# Reading a nanobody interface with dihydrodipicolinate reductase

The target is dihydrodipicolinate reductase from Alkalicaulis satelles, possibly a single domain of it: MKTVLFGAASALLLAAASFASPAGQVFEVTETNTAYTVSFDAEGGYVIETADGSATGVWTLEEGVLCLTAADTGENRCAPWTDLEVGQSDVTTDWSEDGAAISITRIE

The binder is a nanobody that starts as: QVQLQESGGGLVQAGGSLRLSCAASGSISLFLAMTWYRQAPGKQREWVATMFSGGITDYASSVEGRFTLSRDNAKNTVYLQMNSLKPEDTAVYYCNLRGFFGSYWGQGTQVTVSS

Computed backbone of the complex, before any changes:
């Protein structure tokens, strides 16, 4: 019976195809005088949490571009995805409209 | 789509007070900062004050001690209380909301401070 090979081959193919995915990860984002977290689940949902509240929506990742779409407004924003290890940080302007650098740290 | 409406401008004598309001209409997924700018005729736009998510505030040195930010979360409104007004405060005042998904501008409200 080669069903186990299909499962292994599917896992192998998925691993090769999904190396850069935010699923299951949590990030802390720090800007001047503001910090928040973004959590991604494996079902395509995200949660953003600030000191003042939270917002939810859906994420997609296609060709290295991560897009977030707000559940309540339908507003959409996209930027290049950079895969980080837990504890690693990236300083980027990709998510900043005014060109100010923000710090993104993977915390889980 | 978010729209911002400034109000509370007008004509006031030097030493007087005004309270500006910036109200957001429509749905805002998440706000990160709300900023007041001002622009006098023939001058570049000048940063006045910012309120960040969580309530931290920062002010330009020219207004610190005279202007105070506050907000009403239930109404999605930020206020700028302007006391001890000077003729140099005369300008069109604009509010800017920076959300997670973009930033939005109001059309401005005129403040005129007479001697």
């Amino acid at each position: 019976m080669k069903t186990v090979l299909f499962g292994a081959a599917s896992a192998l193919l998925l691993a090769a195809a999904s190396f850069a995915s935010p699923a299951g990860q949590v990030f802390e984002v720090t800007e001047t005088n503001t910090a928040y977290t973004v959590s991604f689940d494996a079902e395509g949902g995200y949660v953003i949490e600030t000191a003042d509240g939270s917002a939810t929506g859906v994420w997609t990742l296609e060709e290295g571009v991560l897009c977030l779409t707000a559940a309540d407004t339908g507003e959409n924003r996209c930027a290049p995805w950079t895969d980080l290890e837990v504890g690693q940080s990236d300083v980027t302007t990709d998510w900043s409209e005014d060109g100010a650098a923000i710090s993104i740290t993977r915390i889980e | 789509q978010v729209q911002l409406q400034e109000s509370g401008g007008g004509l006031v004598q030097a030493g007087g007070s005004l309270r500006l309001s910036c109200a957001a209409s429509g749905s805002i997924s998440l706000f990160l900062a709300m900023t007041w700018y001002r622009q006098a005729p023939g001058k570049q736009r000048e940063w006045v004050a910012t309120m960040f998510s969580g309530g931290i505030t920062d002010y330009a040195s020219s207004v610190e001690g005279r202007f105070t930010l506050s907000r009403d979360n239930a109404k999605n409104t930020v206020y700028l209380q302007m006391n001890s007004l000077k003729p140099e405060d005369t300008a069109v005042y604009y509010c800017n909301l920076r959300g997670f998904f973009g930033s939005y501008w109001g059309q401005g409200t005129q403040v005129t401070v007479s001697s």

Numbering runs sequentially along each chain, without an antibody scheme. All structures and binding effects here come from computation, not measurement.

The target site combines nonpolar strand residues (Y36, I48, L68, A70) with charged ones (E31, E75, R77) and acidic loop residues (D52, D72, E97). Each round is compared with the reference, the best design so far.

## Round 1: S27P+F100E

Q: Say we engineer S27P+F100E into the binder. Predicted gain, loss, or no real change in binding?

A: A large loss, with no reliable placement of the binder. In the reference, CDR1's S27 only grazes target T73, while CDR3's F100 rests against target Y36, I48 and L68. A charge probably suits that greasy patch poorly, though proline may also distort CDR1.

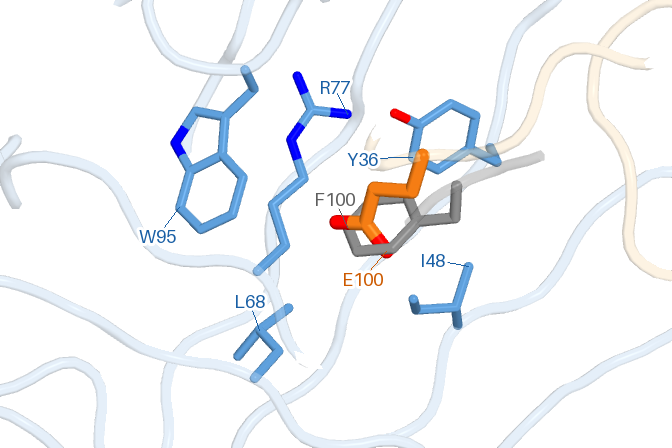
F100E overlaid on the reference pose near target Y36, I48 and L68, with the old side chain gray, the new orange and target residues blue. Here and below, any dashes link polar atoms that lie close in one sampled model; the text goes by what most predictions agree on, which may be fewer bonds.

## Round 2: S27G+L30V

Q: Is the S27G+L30V variant predicted to bind more strongly?

A: Yes, and it becomes the reference. Binder G27 skims target D72 and T73. In CDR1, L30 touches target I48, T50 and A55, whereas the shorter V30 meets T50 and G53. Binder V2 also reaches target T73. The loop may settle better, but neither substitution is isolated.

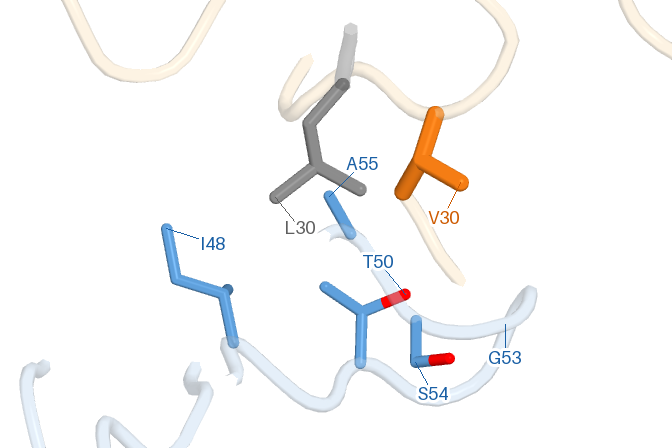
L30V beside target I48, T50, G53 and A55.

## Round 3: L32T

Q: Is L32T expected to keep, gain or lose binding?

A: Likely to keep it, so the reference stands. Leucine and threonine both lean on target Y36, suggesting that a smaller side chain suffices at this CDR1 position.

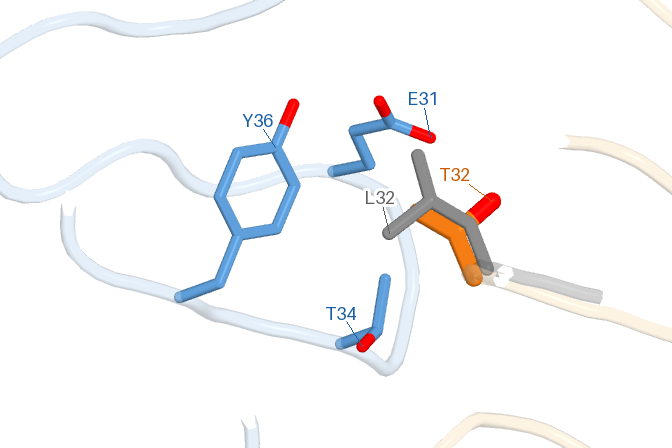
L32T near target E31, T34 and Y36.

## Round 4: S53N

Q: Say we introduce S53N. Gain, loss, or no real change in predicted binding?

A: Gain, and it is carried forward. CDR2's serine only brushes the target here. Asparagine fits against target T34, T50 and D52, hydrogen-bonding to T50, D52 and the A51 backbone. Its longer amide, both donor and acceptor, seems well matched to this polar turn.

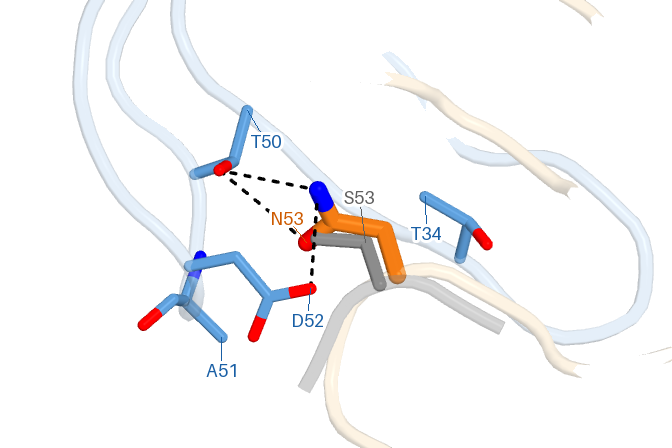
S53N among target T34, T50, A51 and D52.

## Round 5: A33L+N53S

Q: Is A33L+N53S predicted to strengthen binding?

A: No, it appears much weaker, and the binder repositions. Restoring serine forfeits binder N53's hydrogen bonds. CDR1 position 33 has no lasting target contact as alanine or leucine, so any harm from it is presumably indirect.

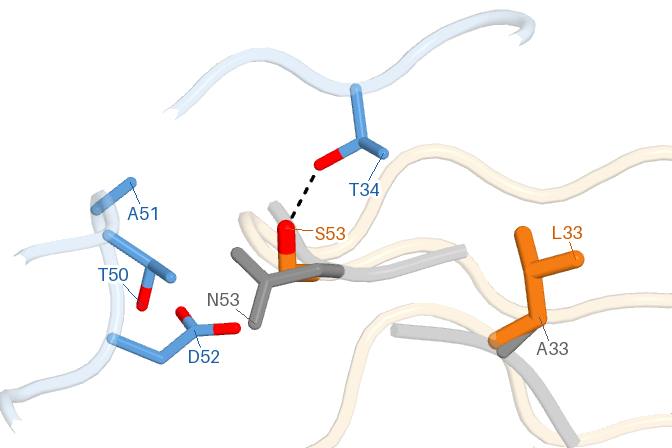
A33L+N53S with target T34, T50, A51 and D52.

## Round 6: A33Q+G102N

Q: Should we expect A33Q+G102N to keep, gain or lose binding?

A: Likely to gain, making this the reference. Binder Q33 now grazes target E31. CDR3's G102 only skims target E97, but N102 hydrogen-bonds to target E75, and binder F101 adds a backbone bond to target R77. The amide meeting a carboxylate is a plausible cause, though Q33 may contribute.

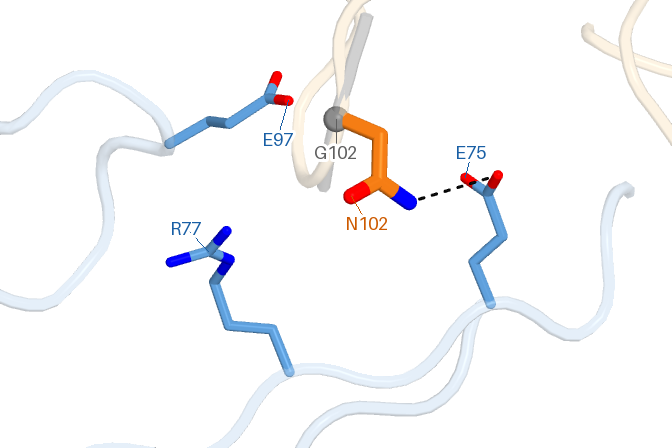
G102N near target E75, R77 and E97.

## Round 7: M34V+F101L

Q: Suppose we make M34V+F101L. Predicted gain, loss, or no real change?

A: A large loss. CDR3's F101 lies across target L68, A70 and E75 through R77. The binder shifts, taking L101 toward target Y36, V38 and I48, while binder N53 and F100 lose their packing against target T50. CDR1 position 34 has no steady contact either way, but may support the loops.

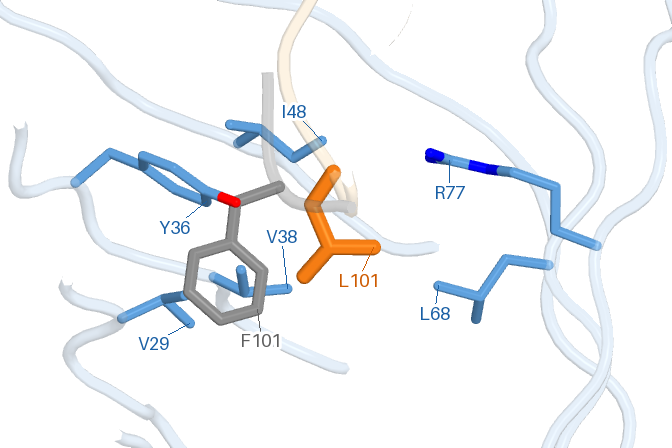
F101L near target Y36, V38, I48 and L68, with the old binder overlaid on the new pose.

## Round 8: F101L

Q: Is F101L alone predicted to bind more strongly?

A: No, it appears weaker. Leucine retains most of the pocket and the backbone bond to target R77, but swaps target E75 for T69. A broad, flat ring probably fills this space better. The steeper drop in round 7 suggests M34V adds harm.

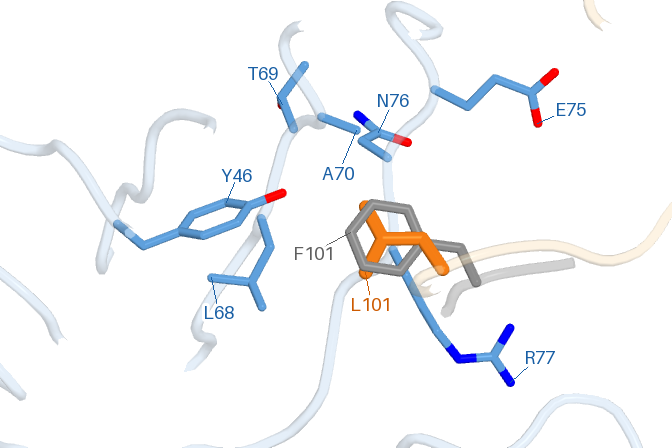
F101L among target L68, A70, E75 and R77.

## Round 9: N53G+F100I

Q: Is N53G+F100I expected to keep, gain or lose binding?

A: Likely to lose it. Glycine gives up binder N53's hydrogen bonds around target T50 to D52. Binder F100 covers target Y36, I48 and T50, while isoleucine reaches only I48. Either loss could matter.

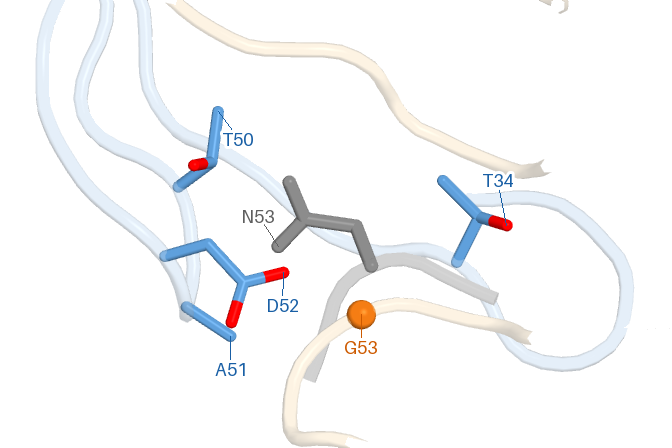
N53G beside target T50, A51 and D52.

## Round 10: R98A+N102K

Q: Say we build R98A+N102K. What change in binding is predicted?

A: A large loss, without a dependable pose. Alanine cannot form the salt bridge from CDR3's R98 to target E31, and lysine replaces the amide bonded to target E75. Their separate effects are unknown.

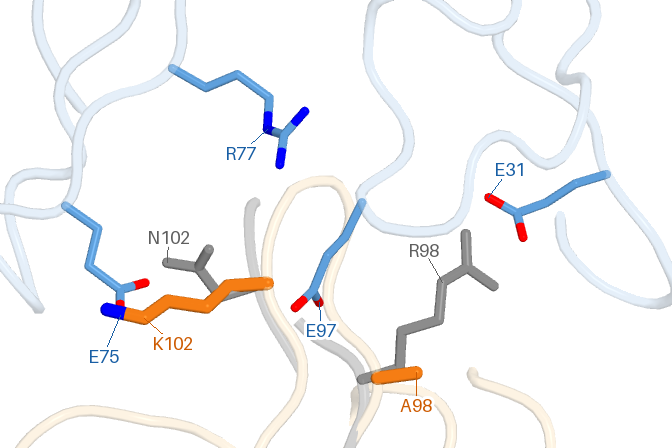
R98A+N102K overlaid on the reference pose near target E31, E75 and E97.

## Round 11: F100H

Q: Is F100H predicted to bind more tightly?

A: No, it appears far weaker. Histidine leaves target Y36 and T50 and hydrogen-bonds to target Y46 and D72. Neighboring binder F101 loses target A70, N76 and its bond to R77. The polar ring seems to pull CDR3 out of place, so new hydrogen bonds need not help.

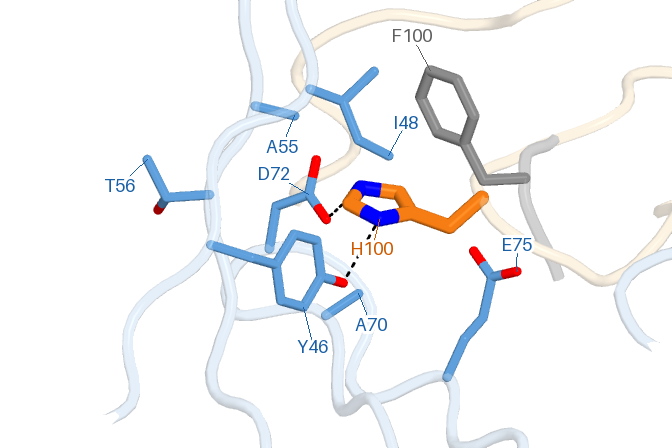
H100 from the F100H substitution near target Y46, I48, A70 and D72.

## Round 12: F101R+Y104H

Q: Would F101R+Y104H be expected to keep, gain or lose binding?

A: Likely to lose heavily, and no trustworthy pose emerges. Arginine replaces a ring lying beside target L68 and the positive R77, plausibly a poor match. Histidine may also be too short to reproduce the hydrogen bond from CDR3's Y104 to target E75.

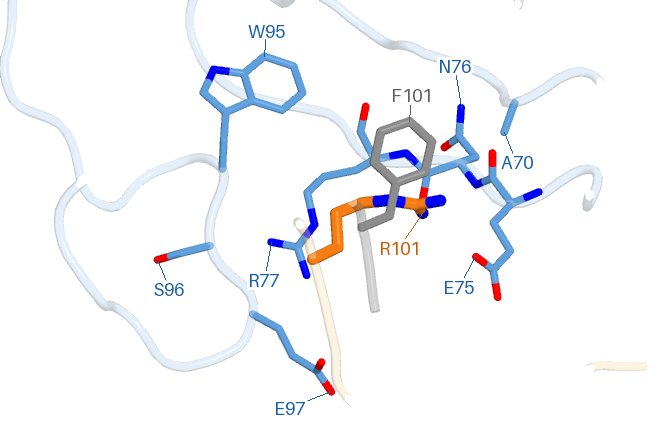
F101R overlaid on the reference pose near target E75, R77 and W95.

## Round 13: G54V+F101L

Q: Say we try G54V+F101L. Predicted gain, loss, or no real change?

A: A large loss, with placement uncertain. This exceeds the cost of F101L alone, implicating G54V. CDR2's G54 bonds through its backbone to target D52, and branched valine may not fit that turn.

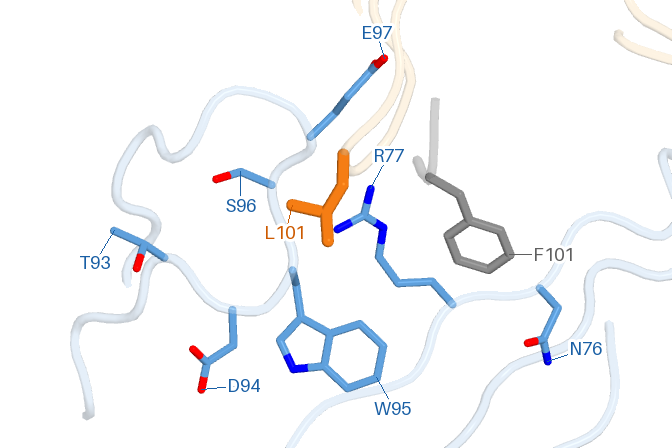
F101L overlaid on the reference pose near target N76, R77 and W95.

## Round 14: F52G+S103G

Q: Is F52G+S103G predicted to bind more strongly?

A: No, it appears much weaker. CDR2's F52 sits against target T32 and N33, and CDR3's S103 hydrogen-bonds to target E97. The glycines make only glancing contact, and binder N53 loosens from target D52. Lost contacts and floppier loops could both contribute.

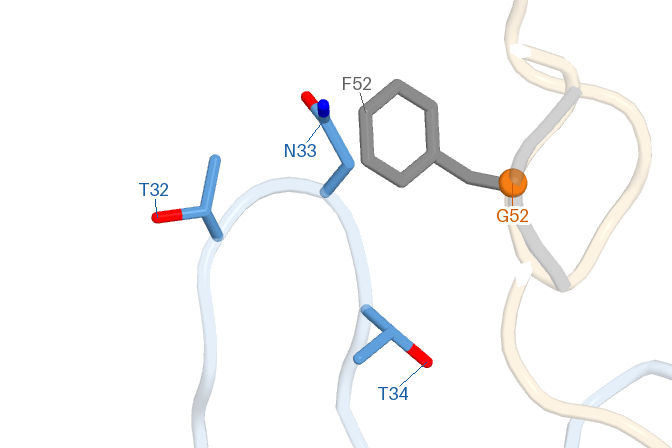
F52G beside target T32, N33 and T34.

## Round 15: G27T

Q: Is G27T expected to keep, gain or lose binding?

A: Likely to keep it, leaving the reference unchanged. Where glycine merely grazes target D72, threonine hydrogen-bonds to its backbone, but binder V30 loses target T50. The two effects may cancel.

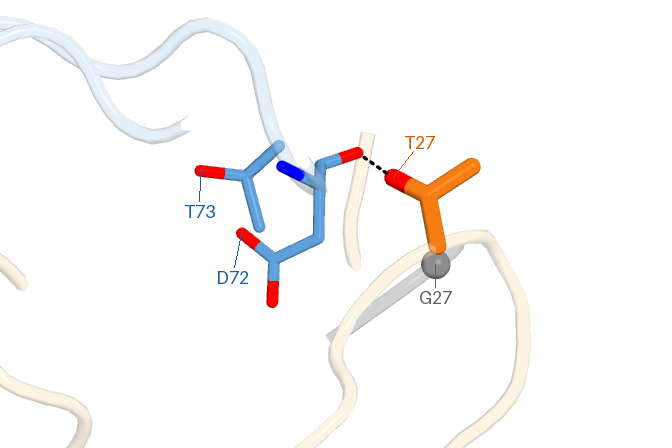
G27T near target D72 and T73.

## Round 16: N53V+F101Y

Q: Suppose we introduce N53V+F101Y. Predicted gain, loss, or no real change?

A: A large loss. Valine still touches target T50 and D52 but lacks asparagine's hydrogen bonds. Tyrosine keeps most of binder F101's contacts, dropping target N76 and bonding to target Y46. The missing amide is a reasonable suspect, though the added hydroxyl is not cleared.

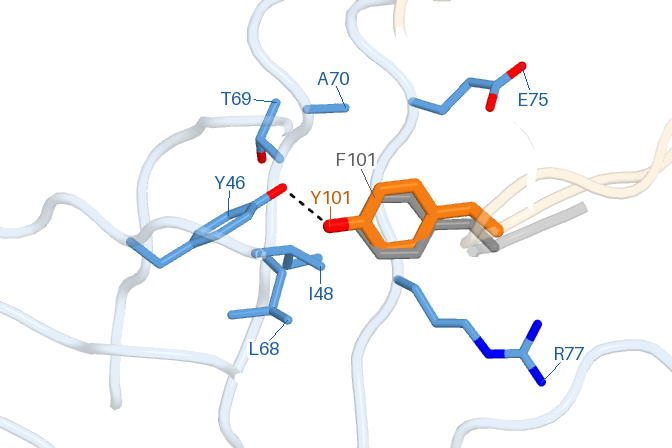
F101Y among target Y46, L68, A70 and R77.

## Round 17: L32Y+N102R

Q: Is L32Y+N102R predicted to improve binding?

A: No, it appears far weaker, and the binder finds no convincing position. Tyrosine may crowd target Y36 where leucine fits, and arginine may be too long to replace binder N102 against target E75. Neither is tested alone.

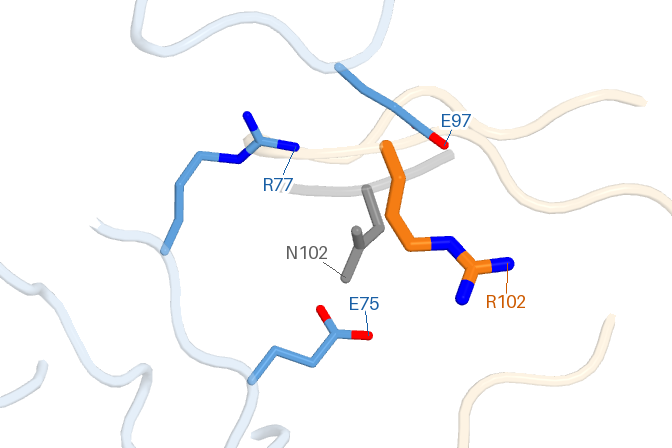
N102R overlaid on the reference pose near target E75, R77 and E97.

## What this target wants

The best design comes from round 6 and carries S27G+L30V+A33Q+S53N+G102N. It is predicted to bind far better than the start, with a confidently modelled interface.

Its sequence is: QVQLQESGGGLVQAGGSLRLSCAASGGISVFLQMTWYRQAPGKQREWVATMFNGGITDYASSVEGRFTLSRDNAKNTVYLQMNSLKPEDTAVYYCNLRGFFNSYWGQGTQVTVSS

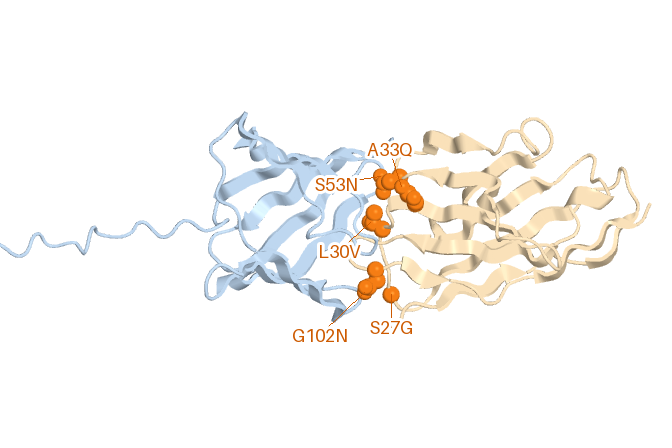
The final complex, with the target pale blue, the binder pale orange and side chains differing from the start as orange spheres.

The predictions favor phenylalanines at binder positions 100 and 101, covering target Y36 and I48, and L68 through to R77, respectively. They favor asparagine at binder 53 for the target's T50 to D52 turn, flanked by binder F52 and G54. Around these, the best model meets target acids with specific partners: binder R98 for E31, framework R71 for D52, N102 and Y104 for E75, and S103 for E97. These partners are not tested individually.

Binder position 27 accepts glycine or threonine, and 32 accepts leucine or threonine. The predictions argue against histidine at 100 and leucine at 101. With less certainty, because the substitutions come paired, they also discourage charges at 100 or 101, long basic side chains at 102, valine at 34 or 54, and removing the amide at 53.